Muconolactone Delta-isomerase is a bacterial enzyme from the breakdown of aromatic compounds, and the task here is to improve a nanobody that grips one face of it. Every structure and every change in binding below was predicted, not measured, so whether any of these designs really binds is unknown.

The target's sequence is: MPHEYLVNIHIQVPASLPPSELDELRRRERDTAQHLAATGHLVRLWRVPGEWANWGLWRAENETELEALLSTLPLRPFMRITVHPTGPHPSDPLATGQ

The starting nanobody, which is the first reference, is: QVQLQESGGGLVQAGGSLRLSCAASGQTSSIYAMGWFRQAPGKEREFVALIGLRRGTTYYADSVQGRFTISRDNAETTVYLQMNSLKPEDTAVYYCAALLRGSGRFRSGFAYWGQGTQVTVSS

Here is the predicted structure of the unmutated complex.
């Protein structure tokens, strides 16, 4: 059974990156994220308000697979990432059918 | 500090093979994965392959799956990329990268990068 990870990503691109190149990277990023969702690896994403940053719920066998998956994202070179492993909690409202 | 040194790049005809090596030196005990990225002219750096150093599990970009093999020397912190059935679109500078486990909280990110080695595949 794959493990779950809460992943925090902050993105910062160089000011010298031309806007047209950034637009292309963002388009490819969206396409890659859709693929990761379709294969069950990217479960949820939330924006951090006011920042180019997000939290994601990811599924992977381990942190090495997780990094391999993250590395397929075109914007990966510009990301600062923290990874927070999670597991089932007996009080999880979704697990109890709330 | 960790230093990464790539070797093994060169010119090869389409259909040929090359083997890249990357040796890590310095404070290597914190490295938990190593891998390869490549950058073709006019493109951003893209993922090629990754190997976990604890279990040896390997991961590949779709474009190289079945043609490239990443491996590791268990006695040294050295990884290899065996590249077979090379195509002109594999032409790029290949970079070795290392993932380090941060102290305390988990952090993800390639902390160290090699200088790159050129691979050129002629048609």
């Amino acid at each position: 059974m794959p493990h779950e990870y809460l992943v925090n990503i902050h993105i910062q691109v160089p000011a010298s990156l031309p806007p047209s190149e950034l637009d292309e990277l963002r388009r490819r990023e969206r396409d890659t994220a859709q693929h990761l969702a379709a294969t069950g690896h990217l479960v949820r994403l939330w924006r951090v308000p006011g920042e180019w940053a997000n939290w994601g719920l990811w599924r992977a066998e381990n942190e090495t697979e997780l990094e391999a998956l993250l590395s397929t994202l075109p914007l990966r070179p510009f990301m600062r990432i923290t990874v927070h492993p999670t597991g089932p909690h007996p009080s999880d409202p979704l697990a109890t059918g709330q | 500090q960790v230093q990464l040194q790539e070797s093994g790049g060169g010119l090869v005809q389409a259909g040929g093979s090359l083997r890249l090596s990357c040796a890590a030196s310095g404070q290597t005990s914190s490295i938990y994965a190593m891998g390869w990225f490549r950058q073709a002219p006019g493109k951003e750096r893209e993922f090629v392959a990754l190997i976990g150093l604890r279990r040896g599990t390997t991961y590949y970009a779709d474009s190289v799956q079945g043609r490239f093999t990443i491996s590791r020397d268990n006695a040294e912190t050295t990884v290899y990329l065996q590249m077979n059935s090379l195509k002109p679109e594999d032409t790029a500078v290949y970079y070795c990268a290392a993932l380090l486990r941060g102290s305390g909280r988990f952090r993800s990110g390639f902390a160290y990068w090699g200088q790159g080695t050129q691979v050129t595949v002629s048609s």

Numbering runs sequentially along each chain, so the nanobody numbers may differ from standard antibody schemes.

The site poses a mixed chemical problem. On the target, a helix presents acidic E63, E65 and E67 beside T64, small A68 and S71, and greasy L70. Next to it runs a strand, R80 to P85, whose backbone can hydrogen-bond to a partner, with basic R76 and R80 close by. A binder must therefore satisfy charge, cover grease and pair with backbone all at once. In the starting model, the nanobody's Y32 (CDR1), L50 and Y59 (CDR2) and L99 and F110 (CDR3) lie against the helix, along with framework F47. R101 forms a salt bridge with E63, and S108 pairs backbone to backbone with I81.

The first mutant carries three CDR3 edits, L99R, R107T and G109E. Under these edits, binding to the target is predicted to be worse, so the reference stays. Leucine 99 had rested on the target's E67, while R107 and G109 made only glancing contact, R107 with I81 and T82, G109 with E67 and R76. The mutant's model gives no reliable placement for the new side chains. One possible reason is that G109E sets a long acidic side chain near acidic E67, but the three edits cannot be separated.

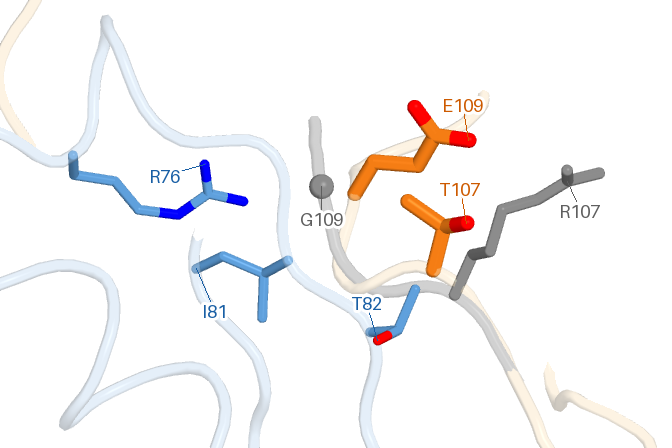
R107T and G109E near the target's R76, I81 and T82, with the old side chains in gray, the new ones in orange and the target's residues in blue. The close-ups each come from a single predicted structure, whose polar contacts are dashed; the discussion ignores those that don't recur across predictions.

The next mutant pairs G52N in CDR2 with R107E in CDR3. Evaluated together, they give a binder predicted to bind more strongly than the reference, and this mutant becomes the new reference. Glycine 52 had only brushed T64; N52 now packs against it and hydrogen-bonds to it. R107 had sat near the target's basic R80, and E107 forms a salt bridge with that residue, so opposite charges are a likely part of the gain. Elsewhere, F106 now pairs backbone to backbone with V83, and the backbones of S108 and G109 hydrogen-bond to R76 and E67. E44 loses its contact with L25, and L50 its contact with E67. Which edit matters more is not resolved.

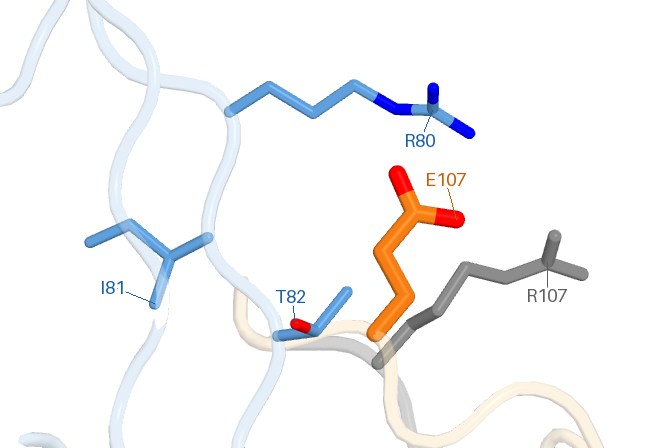
R107E beside the target's R80, I81 and T82.

Next come three modest-looking edits: L50M in CDR2, with E107D and G109A in CDR3. The predicted binding outcome, with the reference as the point of comparison, is a large loss, and the reference is kept. Leucine 50 had covered T64 and A68, E107 had held R80, and the backbone of G109 had bonded to E67. None of these contacts can be confirmed in the mutant, whose pose is unreliable. Aspartate keeps the charge but is shorter than glutamate, so it may reach R80 less well; that is only one candidate among three.

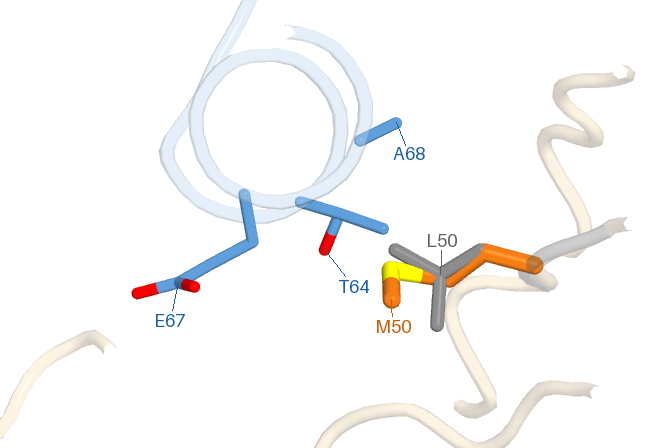
L50M near the target's T64, E67 and A68, with the mutant laid onto the earlier design's pose.

The following mutant combines Y32K in CDR1 with F106L and G109S in CDR3. Flag on this set: possible affinity loss, and a large one by prediction, so nothing is carried forward. Y32 touched E63 and T64 only lightly, but F106 lay against V83 and H84 while its backbone paired with V83. Leucine is still greasy, yet it lacks the flat aromatic ring, which may be what this spot misses. The model offers no dependable view of the replacements.

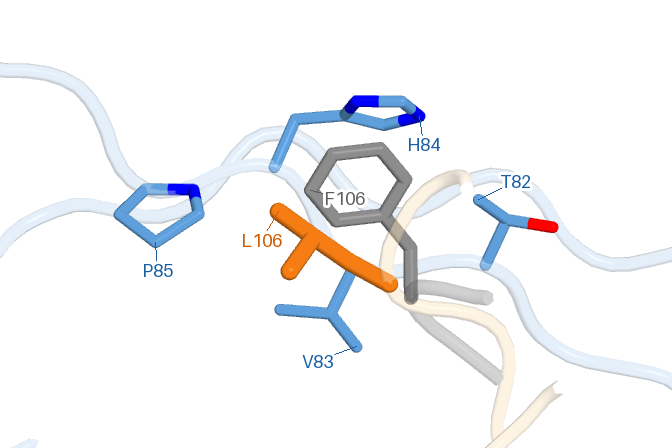
F106L near the target's T82, V83, H84 and P85.

Now A33F in CDR1 joins L99Y and F106I in CDR3. If these edits go ahead, the reference is predicted to be much the better binder of the target, and it remains in place. Alanine 33 only grazed T64, L99 rested on E67, and F106 held V83 and H84. Two of the edits add bulky rings, while the third removes one. A plausible reading is that the larger side chains at 33 and 99 crowd the helix, though the mutant's uncertain pose leaves this untested.

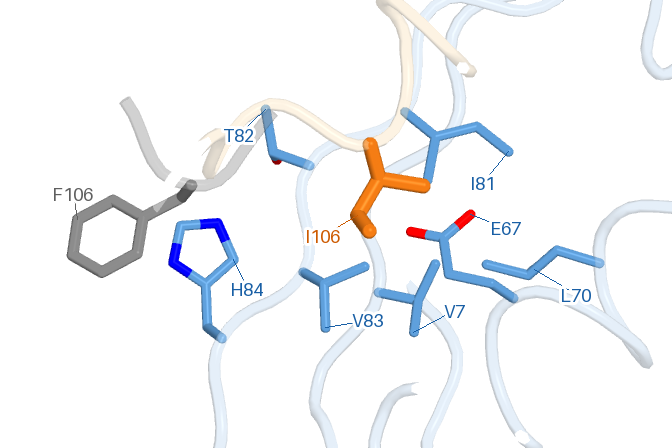
F106I near the target's I81, V83 and H84, with the mutant laid onto the earlier design's pose.

Three neighbors in CDR3 change next: R105N, E107F and S108R. Under these edits, binding to the target is predicted to be far worse, and the reference is unchanged. R105 had no steady contact to lose. E107 gave up its acidic partner for R80, and S108 had been busy: its hydroxyl-bearing side chain is small enough to sit against I81, and the residue also bonded to E67, R76 and the I81 backbone. Arginine is far larger, so it probably cannot fit in the same way. The prediction does not place the new residues with any certainty.

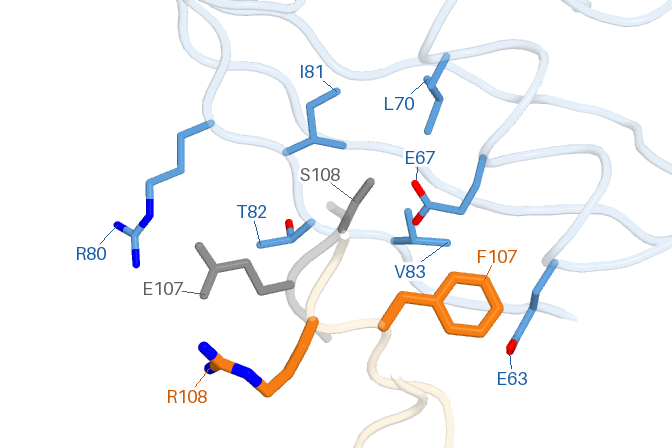
E107F and S108R near the target's E67, R80 and I81, with the mutant laid onto the earlier design's pose.

The next mutant has N52Q in CDR2, with L99A and A111P in CDR3. Evaluated as a set, it is predicted to bind far more strongly than the reference, and it becomes the new reference. The contacts at the edited positions do not obviously explain this. Q52 still packs on T64 but loses the hydrogen bond, A99 no longer touches E67 steadily, and position 111 has no steady target contact before or after. The gains appear nearby: Y32 now packs on E63 and T64, and L50 regains E67. Perhaps the smaller side chain at 99 leaves room for this, but no mutant isolates it from the other two edits. In this new reference, E107 only lightly touches R80, so the earlier salt bridge is not kept.

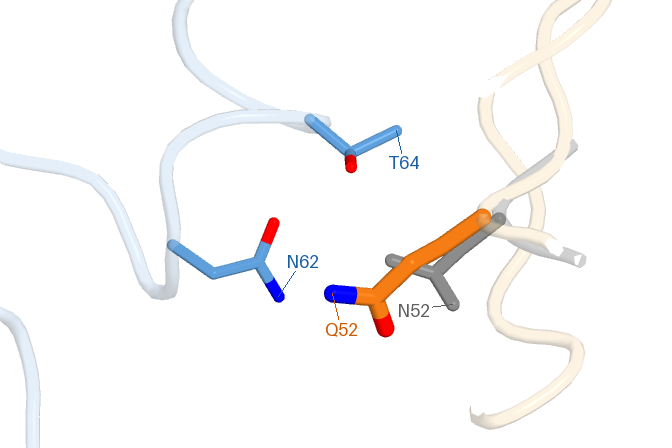
N52Q near the target's N62 and T64.

Two CDR2 edits, Q52S and Y59H, now come with G109K in CDR3. The predicted outcome, measured against the reference, is a large loss, and the three edits are dropped. Y59 had been doing a good deal, hydrogen-bonding to N62 and packing on T64, E65 and A68. Histidine is smaller and more polar than tyrosine, so it may cover that patch less fully. Serine is likewise shorter than the glutamine that rested on T64. The mutant's contacts cannot be read with confidence.

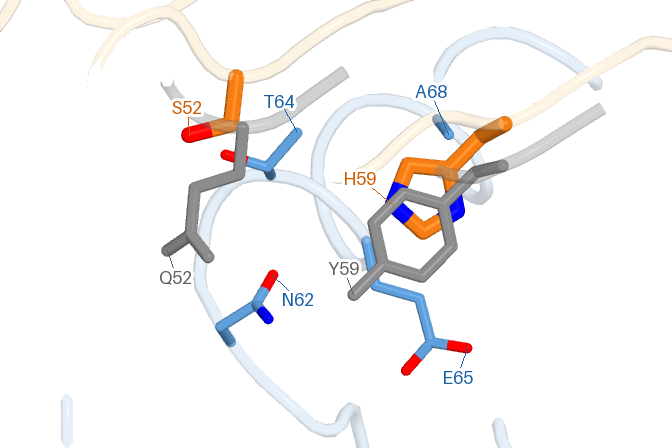
Q52S and Y59H near the target's N62, T64, E65 and A68.

The next pair sits side by side in CDR3: F106R and E107W. Flag on both: possible affinity loss, predicted to be large, and the reference holds. F106 now packs on E63 as well as V83 and keeps its backbone pairing with V83, while E107 touches its neighbors only faintly. An arginine might be expected to like acidic E63, but it gives up the aromatic ring, and this may cost more than the charge returns. No trustworthy pose shows where either new side chain goes.

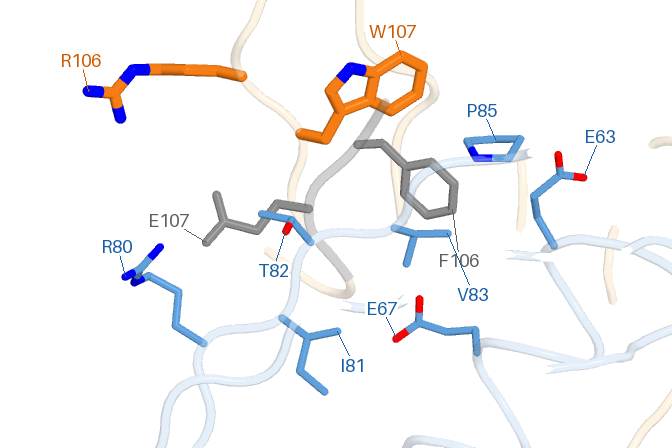
F106R and E107W near the target's E63, R80 and V83, with the mutant laid onto the earlier design's pose.

Another mutant takes one edit from each CDR: Y32N, Y59A and R101Y. If it goes ahead, the reference is expected to be by far the better binder of the target, so it is retained. Y32 packed on E63 and T64, Y59 covered T64, E65 and A68 and bonded to N62, and R101 paired with E63. The edits strip out two aromatic rings and one positive charge, a likely reason for the drop, though their shares are unknown. The modelled mutant has no settled interface to compare.

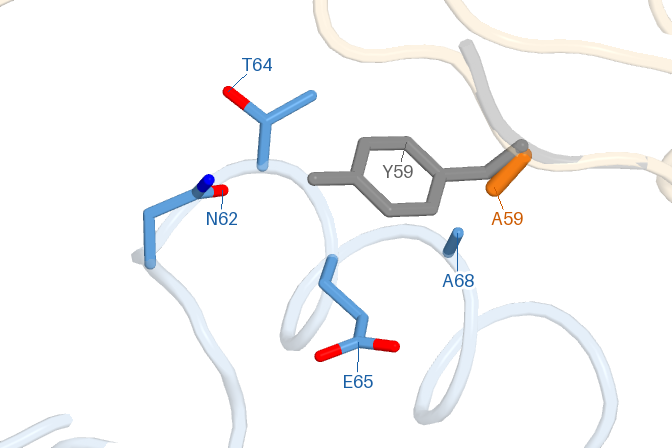
Y59A near the target's N62, T64, E65 and A68, with the mutant laid onto the earlier design's pose.

S108N and G109F follow, both in CDR3. Under this pair, binding to the target is predicted to be far worse, and the reference carries on. S108 bonded to E67 and R76, paired with the I81 backbone and packed on I81; the backbone of G109 bonded to E67. Both replacements are larger, and crowding at this close-fitting stretch is a reasonable inference. The new arrangement itself is too uncertain to describe.

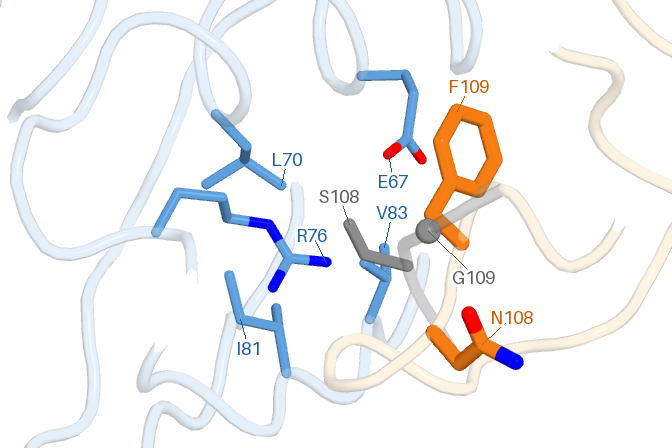
S108N and G109F near the target's E67, R76 and I81, with the mutant laid onto the earlier design's pose.

A33H in CDR1 is next, together with F106K in CDR3. Evaluated together, they yield a binder predicted to bind much more weakly than the reference, which stays as it was. Position 33 only skims T64, whereas F106 packs on E63 and V83. Lysine brings a charge that could suit E63, but no ring, so lost aromatic packing is again a possible cause. The mutant's pose cannot be relied on to test that.

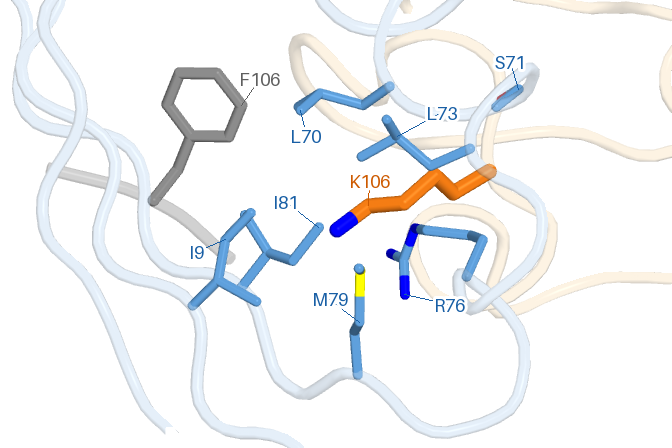
F106K near the target's L70, R76 and I81, with the mutant laid onto the earlier design's pose.

The next two edits are gentler on paper: F106V and S108T, both in CDR3. The binding outcome, compared with the reference, is predicted to be a large loss, and neither edit is kept. Valine stays greasy but is smaller and has no ring to lay on E63 and V83. Threonine keeps serine's hydroxyl but adds bulk where S108 met E67, R76 and I81. Either change could plausibly loosen the fit, and the unclear pose does not say which.

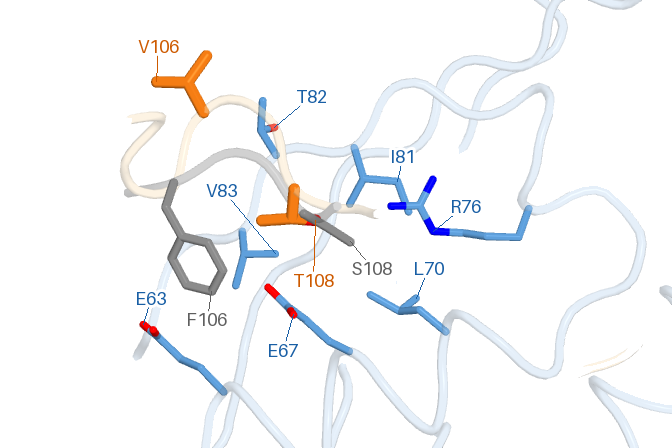
F106V and S108T near the target's E63, E67, R76, I81 and V83.

Three more CDR3 edits come together: R101Y, G104M and R105Y. Flag on the set: possible affinity loss, again predicted to be large, with no change to the reference. R101 made the salt bridge with E63, G104 barely met V83 and P85, and R105 lay against H84. Tyrosine has no positive charge to offer E63, which may explain part of the result. Whether the new rings find other partners is not visible in so uncertain a model.

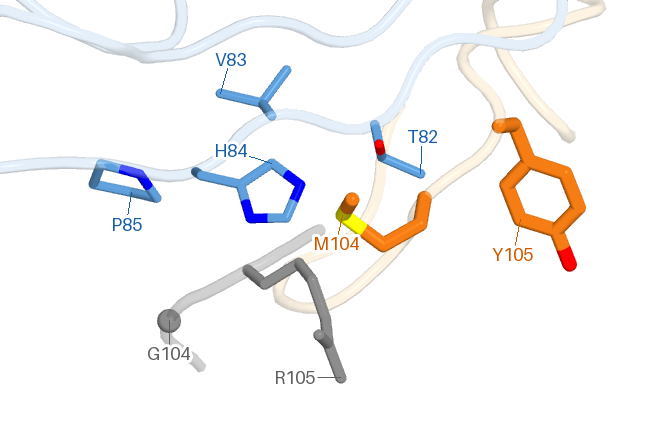
G104M and R105Y near the target's V83, H84 and P85, with the mutant laid onto the earlier design's pose.

Y59K in CDR2 now accompanies R105L and F106S in CDR3. If these edits go ahead, the reference is predicted to remain much the better binder of the target, and it does stay. Y59 and F106 both used aromatic rings, one over T64, E65 and A68, the other over E63 and V83, while R105 packed on H84. Losing both rings at once is a likely contributor. The replacements' own contacts are unresolved.

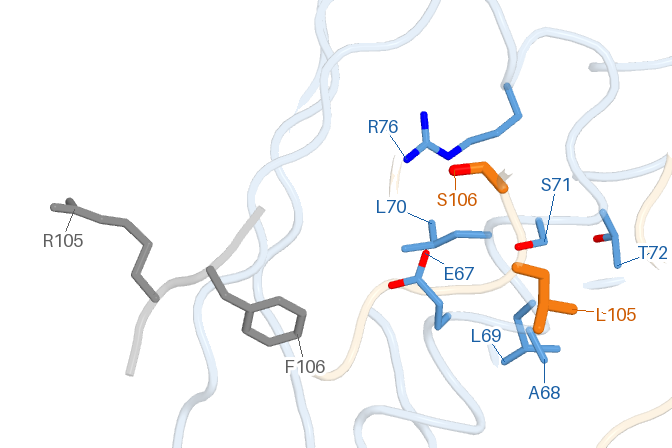
R105L and F106S near the target's A68, S71 and R76, with the mutant laid onto the earlier design's pose.

In the next mutant, F106M, G109Y and F110Y all fall in CDR3. Under them, binding to the target is predicted to be far worse, and the reference is not replaced. Methionine is greasy and long but not aromatic; G109Y puts a large side chain where there was none; and F110Y adds a hydroxyl to the ring that packed on E67. Bulk at 109 is one plausible problem, but the doubtful pose leaves all three under suspicion.

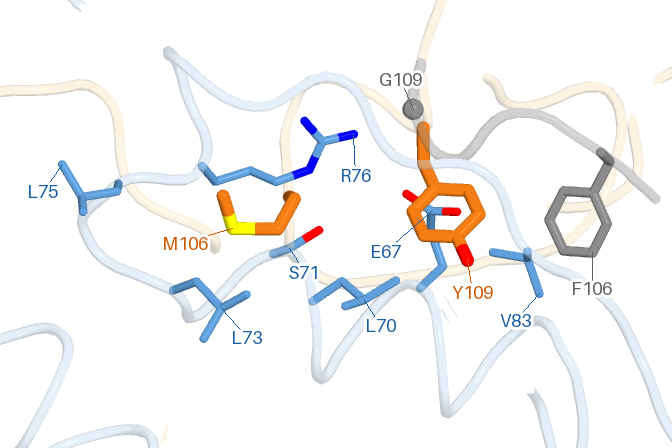
F106M and G109Y near the target's E67, R76 and V83, with the mutant laid onto the earlier design's pose.

Q52M in CDR2 comes with F106S and S108G in CDR3. Evaluated as a trio, they give a binder predicted to bind far more weakly than the reference, which is therefore kept. Here the new contacts can be read, and the binder sits differently on the target. M52 packs on E65 instead of T64, S106 has no steady contact, and G108 merely grazes T64. Serine has no ring, and glycine has no hydroxyl, so the loss of anchors at 106 and 108 may well be linked to the shift.

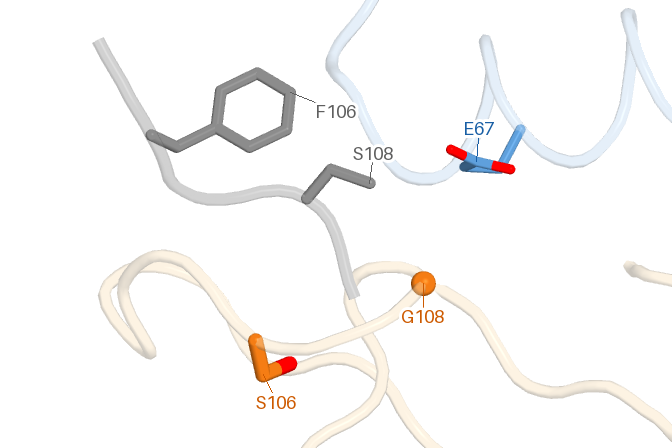
F106S and S108G near the target's E67, with the old binder laid onto the new pose.

The best design overall is thus the mutant that introduced N52Q, L99A and A111P on top of R107E. It is predicted to bind far better than the starting nanobody, through an interface modelled with moderate confidence. Its sequence is: QVQLQESGGGLVQAGGSLRLSCAASGQTSSIYAMGWFRQAPGKEREFVALIQLRRGTTYYADSVQGRFTISRDNAETTVYLQMNSLKPEDTAVYYCAAALRGSGRFESGFPYWGQGTQVTVSS

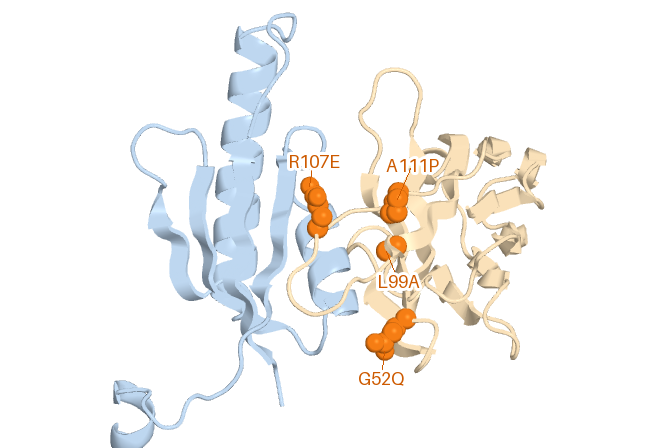
The whole complex, with the target in pale blue, the binder in pale orange and the side chains that differ from the start as orange spheres.

What does this target want from a binder? The predictions favor aromatic side chains at three places: Y32 against E63 and T64, Y59 over T64, E65 and A68 with a hydrogen bond to N62, and F106 against E63 and V83. At 106, neither greasy, charged nor small polar replacements held up. They favor a positive charge at 101 to pair with E63, and a small hydroxyl-bearing serine at 108, where both larger residues and glycine accompanied losses. Glycine looks best at 109, since every side chain tried there came with a loss. L50 and F110 add greasy cover on the helix, and framework F47 and F37 support it around S71.

Other positions carry more doubt. Glutamine at 52, alanine at 99 and proline at 111 arrived together, so their separate worth is unknown. Glutamate at 107 came with a gain, yet its salt bridge to R80 did not last. The predictions advise against bulk at 33, 99, 108 and 109, and against trading away the rings or the charge at 101. Because these edits were always tested in company, each lesson is best treated as a strong hint to be checked one edit at a time.